# Substitutions in a minibinder against aminoglycoside 6'-N-acetyltransferase

Target, aminoglycoside 6'-N-acetyltransferase: MELTGDRVLLRPTADGDAEILDRVVREPEVAAWWSPPPTGYQDKLAIVFDGEVIGAIQYGEETDPQFRRAGIDIFLTTRLRGRGLGADAVRTLARWLVRERGHHRLTIDPAAANTSAIRCYGKVGFKPVGVMRAYWHNAHSGAWEDGLLMDLLAHELT

Starting minibinder, 66 residues: MPDITVSNGYLTHEGVRFLVLGVLPFPSGEVKITVRDEDDPNDLRQFPVQVKNEEELKELKKEAVR

Here is the predicted structure of the unmutated complex.
């Protein structure tokens, strides 16, 4: 499955992507919010820009018809900040989750202190729901830190 | 990781029981469980648990509802 955004391509991870993604996740400003996934990258989509793997994105789904929703996680190289690539990747996956998977509500849960990510997701249409206290362990600070639950209803997708 | 148990629509962590509001499984086997305090609806938390397979996921979902 490949998803084409305005600037990025989302595709299944391939052999060789793990080494690139390990370098991205270890960038100091990415590592501030992410650890290398213990299960590897094979269950994630690679984010491709100009033929280069620049990050990874994944989604989870609750399929019970009474509580249906999907959630998105993403990390991206800091080398290409300020170009709308994160928003494009999230919007691209969000559109597919709404249009092809039939979800009416999507969620994303950045660190509450990650104001640039929160602003990025706001451009896609995500809105704050609430602070999740002591949500994630920040290895840099040594402390449990808050997350921000954000959601988007399908008609709010921009 | 502190002990997390899920049963009958509640999540218990470090002796505190929370009302489960929802679960969100990922292909990696991580499941994000959104909860709130029974007595304080503003005490919103989220706990990760790891499942090994579809059978564990099915059991977790069964225990996450009343």
């Amino acid at each position: 499955m490949e998803l084409t955004g305005d600037r990025v391509l989302l595709r299944p991870t391939a052999d060789g992507d793990a080494e690139i993604l390990d370098r991205v996740v270890r960038e100091p400003e990415v590592a501030a919010w992410w650890s290398p996934p213990p299960t590897g990258y094979q269950d994630k989509l690679a984010i491709v820009f100009d033929g280069e793997v620049i990050g990874a994105i994944q989604y989870g789904e609750e399929t019970d018809p009474q509580f249906r929703r999907a959630g998105i996680d993403i990390f991206l190289t800091t080398r290409l900040r300020g170009r709308g690539l994160g928003a494009d990747a999230v919007r691209t996956l969000a559109r597919w989750l709404v249009r092809e998977r039939g979800h009416h509500r999507l969620t994303i849960d950045p660190a509450a202190a990650n104001t640039s990510a929160i602003r990025c997701y706001g451009k896609v249409g995500f809105k704050p729901v609430g602070v999740m206290r002591a949500y994630w362990h920040n290895a840099h600070s040594g402390a449990w830190e808050d997350g921000l639950l954000m959601d988007l209803l399908a008609h709010e997708l921009t | 990781m502190p002990d997390i148990t899920v049963s009958n629509g509640y999540l218990t962590h470090e002796g505190v029981r929370f009302l489960v509001l929802g679960v969100l499984p990922f292909p990696s086997g991580e499941v994000k469980i959104t909860v709130r305090d029974e007595d304080d609806p503003n005490d919103l938390r989220q706990f990760p648990v790891q499942v090994k397979n579809e059978e564990e996921l099915k059991e977790l979902k069964k225990e996450a509802v009343r």

In the starting model, binder strand 3 runs alongside target residues Gln58 to Glu62, with a backbone hydrogen bond from binder Pro25 to target Glu61. Strand 4 faces the target's acidic Asp73 and Asp109. Strand 5 lies against target Met132, Arg133 and Tyr135, and binder helix 1 reaches target Glu62.

All structures and outcomes here are computed predictions about the interface, and none is an experimental measurement. Each candidate is compared with the parent sequence, meaning the best design up to that point.

## L24Y/S28R

Binder Leu24, in strand 3, rests against target Gly60, Glu61, Arg69 and Ala70, while the loop residue Ser28 only grazes target Thr39 and Asp43. With tyrosine and arginine in their places, predicted binding is weaker, and the parent sequence stays. The candidate cannot be placed reliably on the target. Tyrosine may be too large for the leucine's site, but its effect cannot be separated from the arginine's.

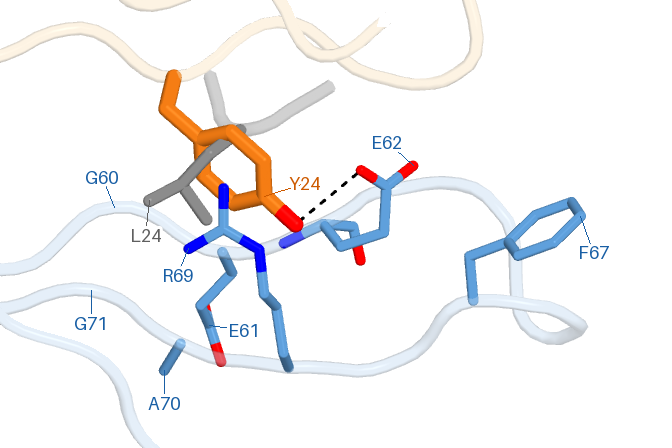
L24Y near target Gly60, Glu61, Arg69 and Ala70, with the old side chain in gray, the new one in orange and target residues in blue. Each close-up shows one of several predicted models, with close polar atoms joined by dashes; some don't hold up in repeat predictions, and the text doesn't count them.

## V23L/P25A/F26W

In binder strand 3, Val23 lightly brushes target Glu62 and Arg69, Pro25 pairs with the backbone of target Glu61, and Phe26 covers target Gln58, Tyr59, Gly60 and Asp73. Changing them to leucine, alanine and tryptophan weakens predicted binding, and the set is dropped. No dependable binding arrangement emerges. Losing proline's rigidity or adding tryptophan's bulk could be responsible, though neither is tested alone.

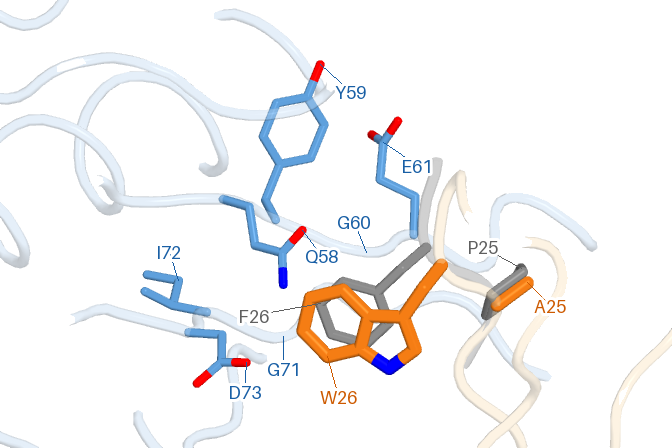
F26W and P25A beside target Gln58, Tyr59, Gly60, Glu61 and Asp73.

## G22E

Glutamate replaces binder Gly22, a strand 3 residue that scarcely reaches target Arg69. Predicted binding is stronger, and G22E enters the parent sequence. Glu22 lies against target Arg69 and forms salt bridges with it and with target Arg105. Supplying a negative charge to this basic patch probably outweighs the loss of a hydrogen bond between binder Gln46 and target Asp109.

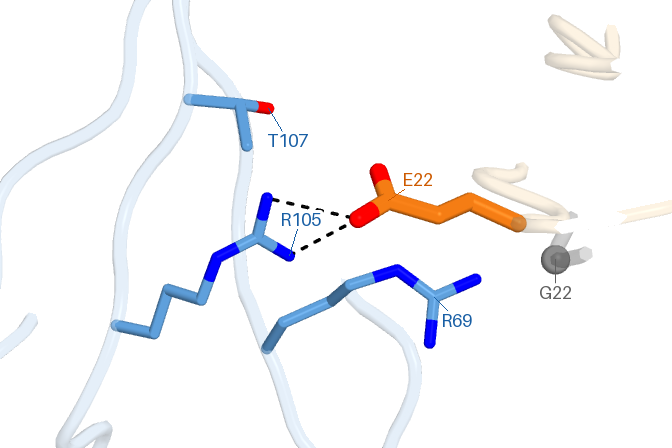
G22E with target Arg69, Arg105 and Thr107.

## V23Y

Binder Val23, in marginal contact with target Glu62 and Arg69, becomes tyrosine. The substitution strengthens predicted binding and is carried forward. Tyr23 now packs against target Glu62, although binder Pro25 loses its packing with target Glu61. The longer, flat side chain likely covers surface that valine is too short to reach.

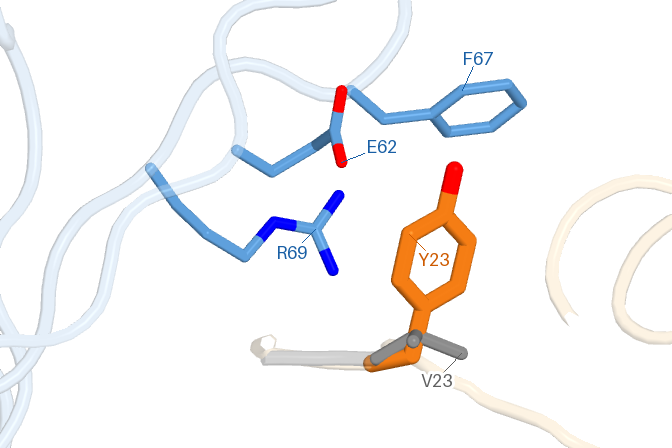
V23Y with target Glu62, Phe67 and Arg69.

## K32R/Q46M/P48K

Binder Lys32, in strand 4, forms salt bridges with target Asp73 and Asp109. In strand 5, Gln46 touches target Met132 and hydrogen-bonds to target Tyr135, while Pro48 has no lasting contact. The candidate carrying arginine, methionine and lysine at these positions shows stronger predicted binding and becomes the parent sequence.

Arg32 keeps the salt bridges, Met46 lies against target Met132 and Tyr135 without the hydrogen bond, and Lys48 also reaches Tyr135. Elsewhere, binder Ser28 and Leu44 gain contact with target Thr39 and Leu149, respectively, and binder Phe26 leaves target Asp73. Better nonpolar packing around Tyr135 is a plausible explanation, but the gain belongs to the substitutions as a group.

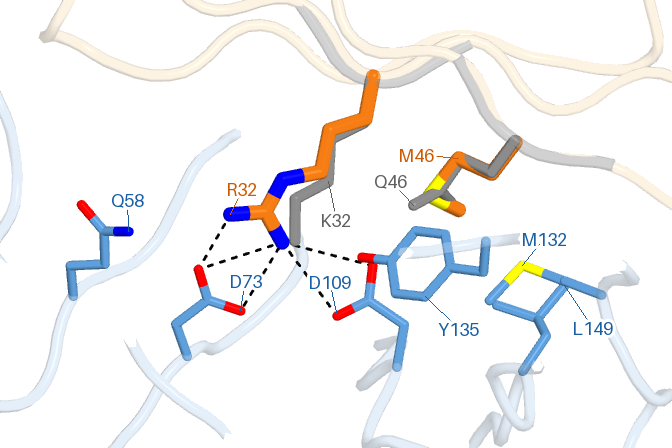
Q46M and K32R among target Asp73, Asp109, Met132 and Tyr135.

## S28L

Binder Ser28 now touches target Thr39 and makes a backbone hydrogen bond to target Asp43. Leucine here leaves predicted binding about the same and is not adopted. Leu28 packs against the same residues without the hydrogen bond, so the exchange may simply be an even one.

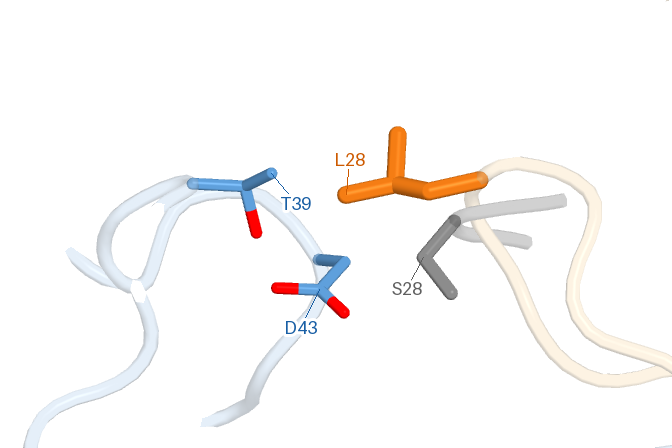
S28L next to target Thr39 and Asp43.

## R32H

This candidate puts histidine in place of binder Arg32, the salt-bridge partner of target Asp73 and Asp109. Predicted binding weakens, so arginine remains. His32 makes only faint contact with Asp109, and the salt bridges disappear. Being shorter and mostly uncharged, histidine seems poorly matched to this acidic pair.

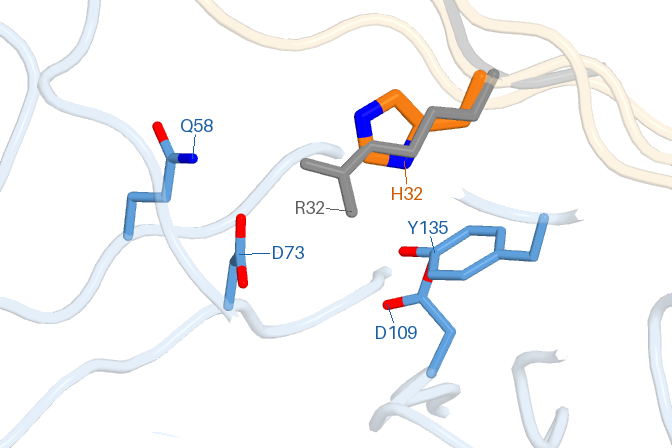
R32H with target Gln58, Asp73, Asp109 and Tyr135.

## D43S

The binder's own Asp43, in a loop, packs against target Arg133 and forms a salt bridge with it. With serine there, predicted binding is essentially unchanged, and the parent sequence is kept. Ser43 has no stable target contact, and binder Arg45 also loses its hold on Arg133. These interactions apparently contribute little, perhaps because water competes well for them.

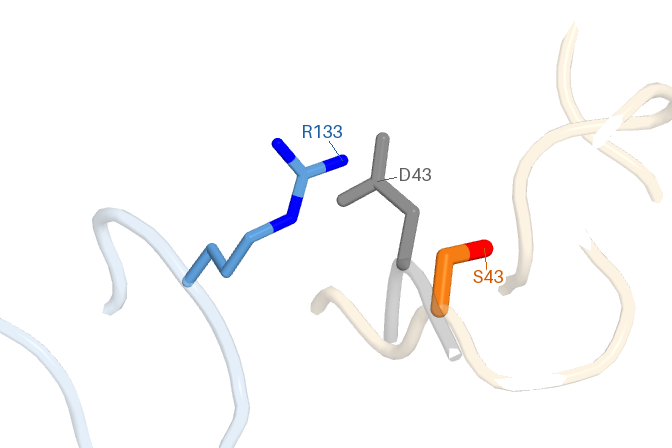
Binder substitution D43S beside target Arg133.

## V6I/D37N

Neither binder Val6, in strand 1, nor Asp37, in strand 4, is in steady contact with the target. Replacing them with isoleucine and asparagine gives stronger predicted binding, and both join the parent sequence. The new residues make no steady contact either. Binder Leu44 loses target Leu149, and binder Arg45 gives up its hydrogen bond to the backbone of target Arg133 while approaching that residue's positive charge. The contacts do not explain the improvement.

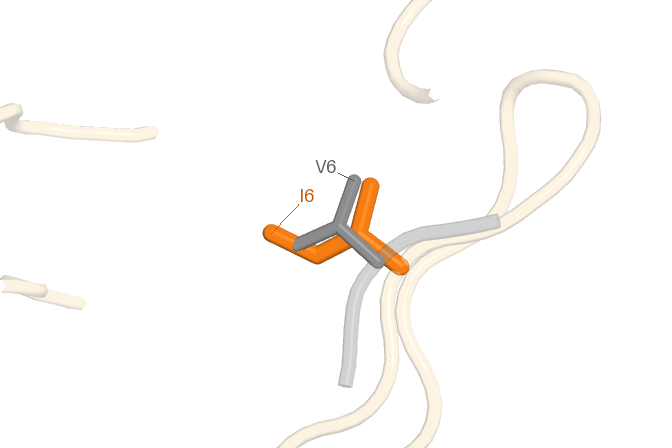
V6I in the binder, with no target residue near enough to be drawn.

## F26R/S28N

Binder Phe26, which lies over target Gln58, Tyr59 and Gly60, becomes arginine, and Ser28, which touches target Thr39, becomes asparagine. Predicted binding holds level, and neither substitution is retained. Arg26 still covers Tyr59 and Gly60, hydrogen-bonds to Gln58 and the backbone of target Gly71, and forms a salt bridge with target Asp73. Asn28 only skims the target. The added polar contacts may just offset the loss of the aromatic ring and the cost of removing water from a charge.

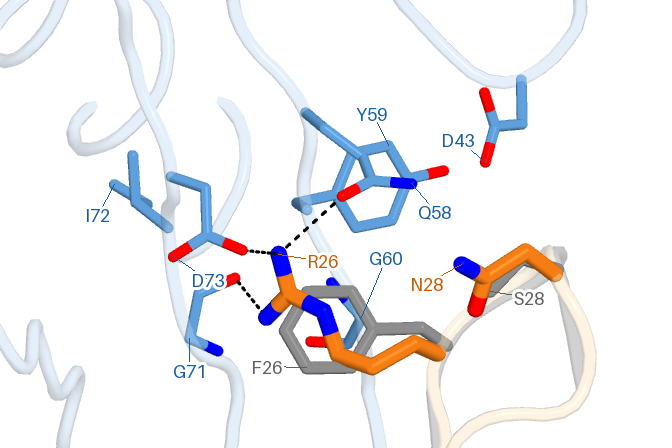
F26R and S28N with target Asp43, Gln58, Tyr59, Gly60, Gly71 and Asp73.

## E22R

Arginine reverses the charge of binder Glu22, which pairs with target Arg69 and Arg105. Predicted binding is far weaker, and glutamate stays. The modelled complex is too uncertain to assign contacts. Repulsion from the target arginines is the likely cause, consistent with the earlier gain from G22E.

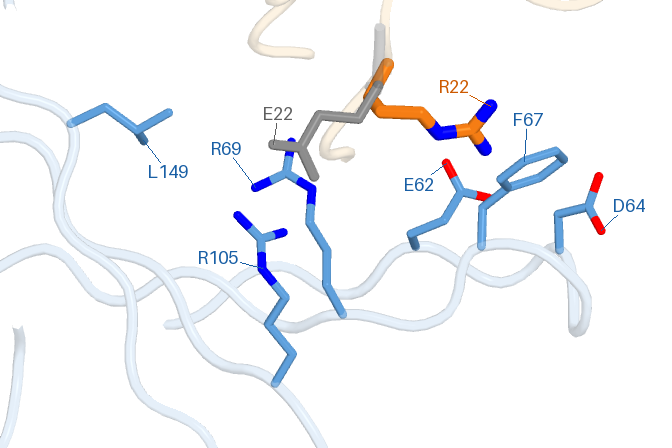
E22R with target residues including Glu62, Phe67, Arg69 and Arg105.

## R32Y

Binder Arg32, bridging target Asp73 and Asp109, is changed to tyrosine. The result is weaker predicted binding, and the candidate is set aside. Tyr32 hydrogen-bonds to Asp73, but a neutral hydroxyl appears unable to replace a positive charge shared between the aspartates.

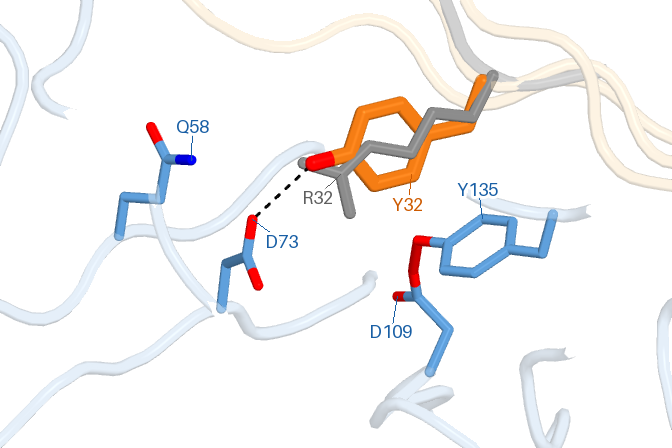
R32Y near target Gln58, Asp73, Asp109 and Tyr135.

## N42W/K61N

The binder loop residue Asn42 sits at the fringe of target Arg133, and binder Lys61, in helix 1, forms a salt bridge with target Glu62. When they become tryptophan and asparagine, predicted binding is much weaker, and the parent sequence stands. Trp42 remains at the fringe, while Asn61 has no stable target contact. The lost salt bridge is the most visible explanation, although a bulky tryptophan in the loop could also contribute.

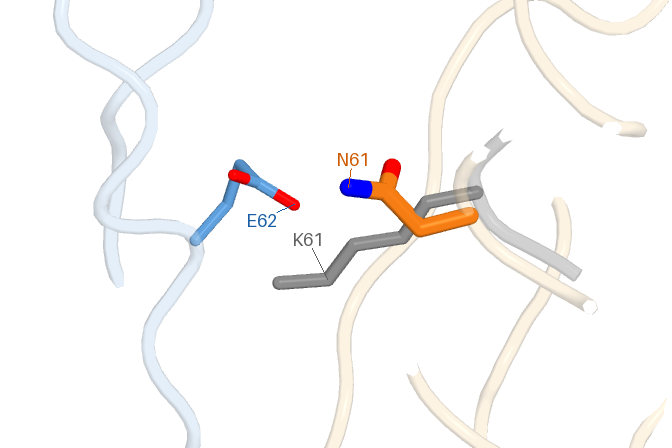
K61N opposite target Glu62.

## L44M

Binder Leu44, in strand 5, rests on target Gly130 and Met132 and shares a backbone hydrogen bond with target Arg133. Methionine makes no appreciable difference to predicted binding, so leucine is kept. Met44 preserves the hydrogen bond and the Gly130 contact, and trades Met132 for target Leu149. The site seems to accept either of these similarly sized hydrophobic side chains.

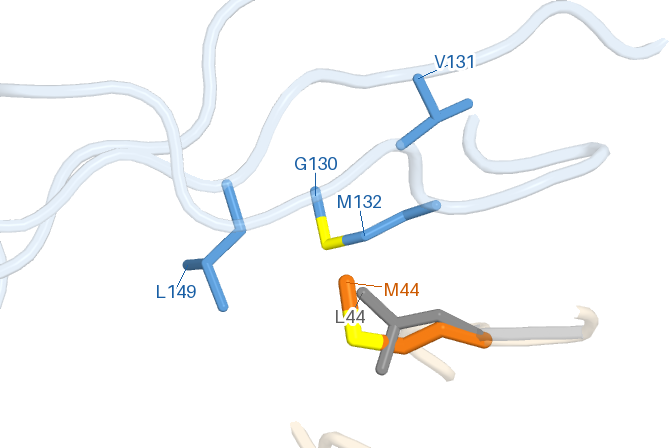
L44M with target Gly130, Val131, Met132 and Leu149.

## L44K

Here lysine takes the place of binder Leu44 next to target Gly130 and Met132. Predicted binding becomes far weaker, and the substitution is discarded. The backbone hydrogen bond to target Arg133 survives, but the side-chain packing is gone. Since methionine is tolerated, the likely problem is placing a charge against a nonpolar surface.

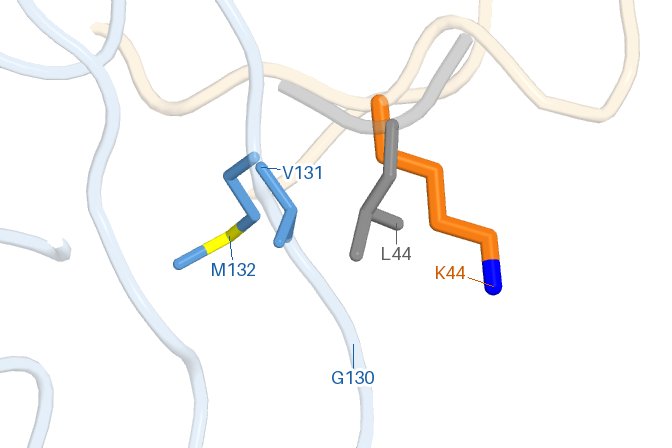
L44K with target Gly130, Val131 and Met132.

## R32W

Tryptophan replaces binder Arg32, which is ion-paired with target Asp73 and Asp109. This candidate has weaker predicted binding and is not carried forward. Trp32 lies against the aspartates but forms no salt bridge. Together with histidine and tyrosine, it suggests that charge matters more here than filling space.

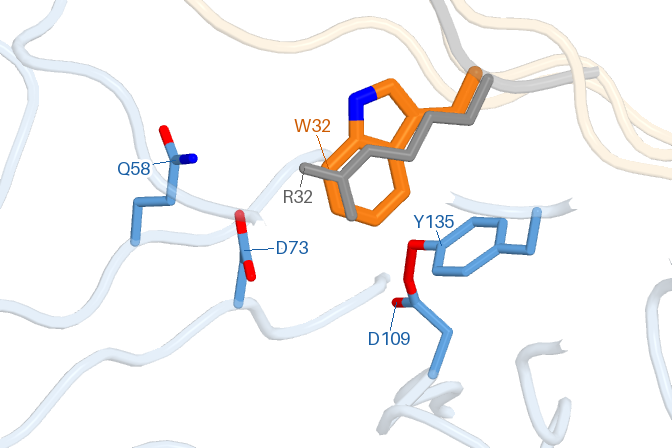
R32W alongside target Gln58, Asp73, Asp109 and Tyr135.

## D43Y/L44Y/M46F

Binder Asp43 pairs with target Arg133, binder Leu44 touches target Gly130 and Met132, and binder Met46 contacts target Asp109, Met132 and Tyr135. Converting them to tyrosine, tyrosine and phenylalanine makes predicted binding much weaker, and the parent sequence is unchanged. The prediction gives no trustworthy placement of the binder. The aromatic rings may crowd strand 5 away from the target, but no single substitution can be blamed.

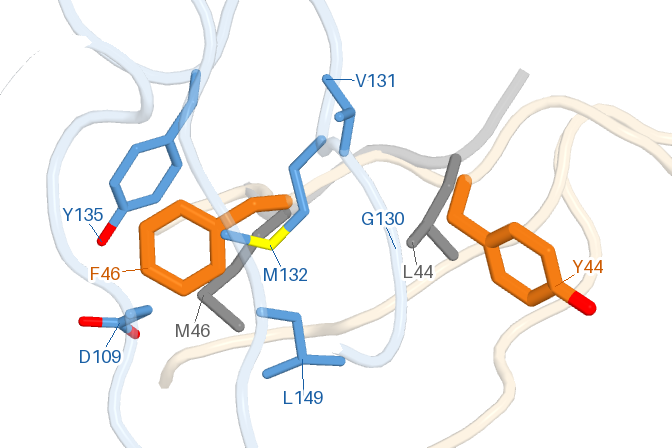
L44Y and M46F, laid onto the parent's pose, near target Asp109, Gly130, Met132, Tyr135 and Leu149.

## The resulting design

The best design overall has this sequence: MPDITISNGYLTHEGVRFLVLEYLPFPSGEVRITVRNEDDPNDLRMFKVQVKNEEELKELKKEAVR

It carries V6I/G22E/V23Y/K32R/D37N/Q46M/P48K. Its predicted binding is far stronger than that of the starting design, and its interface is modelled with confidence.

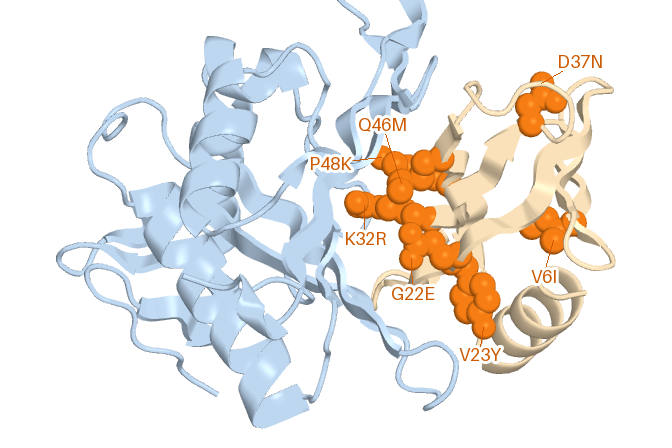
The whole final complex, with the target in pale blue, the binder in pale orange and side chains that differ from the start as orange spheres.

## What the predictions favor

The predictions favor a binder whose strands 3 and 5 pair with the target backbone at Glu61 and Arg133, supported by complementary charges. The clearest preferences are glutamate at binder position 22, facing target Arg69 and Arg105, and a long cationic side chain at position 32, facing target Asp73 and Asp109. Binder Lys61, opposite target Glu62, is probably worth keeping, although it is never changed alone.

For packing, the models favor tyrosine at binder position 23 and leucine or methionine at 44, with Leu24 and Pro25 left in place. Binder Met46 and Lys48, against target Tyr135, are supported only jointly with Arg32, and Ile6 and Asn37 only as a pair. The binder has some latitude at positions 26, 28 and 43, where F26R/S28N, S28L and D43S leave predicted binding about level.

The changes to avoid are a positive charge at binder position 22 or 44 and a neutral ring at 32. Combinations that introduce larger aromatic side chains at positions 24, 26, 42 to 44 or 46 are also disfavored, though the share of each substitution is unresolved.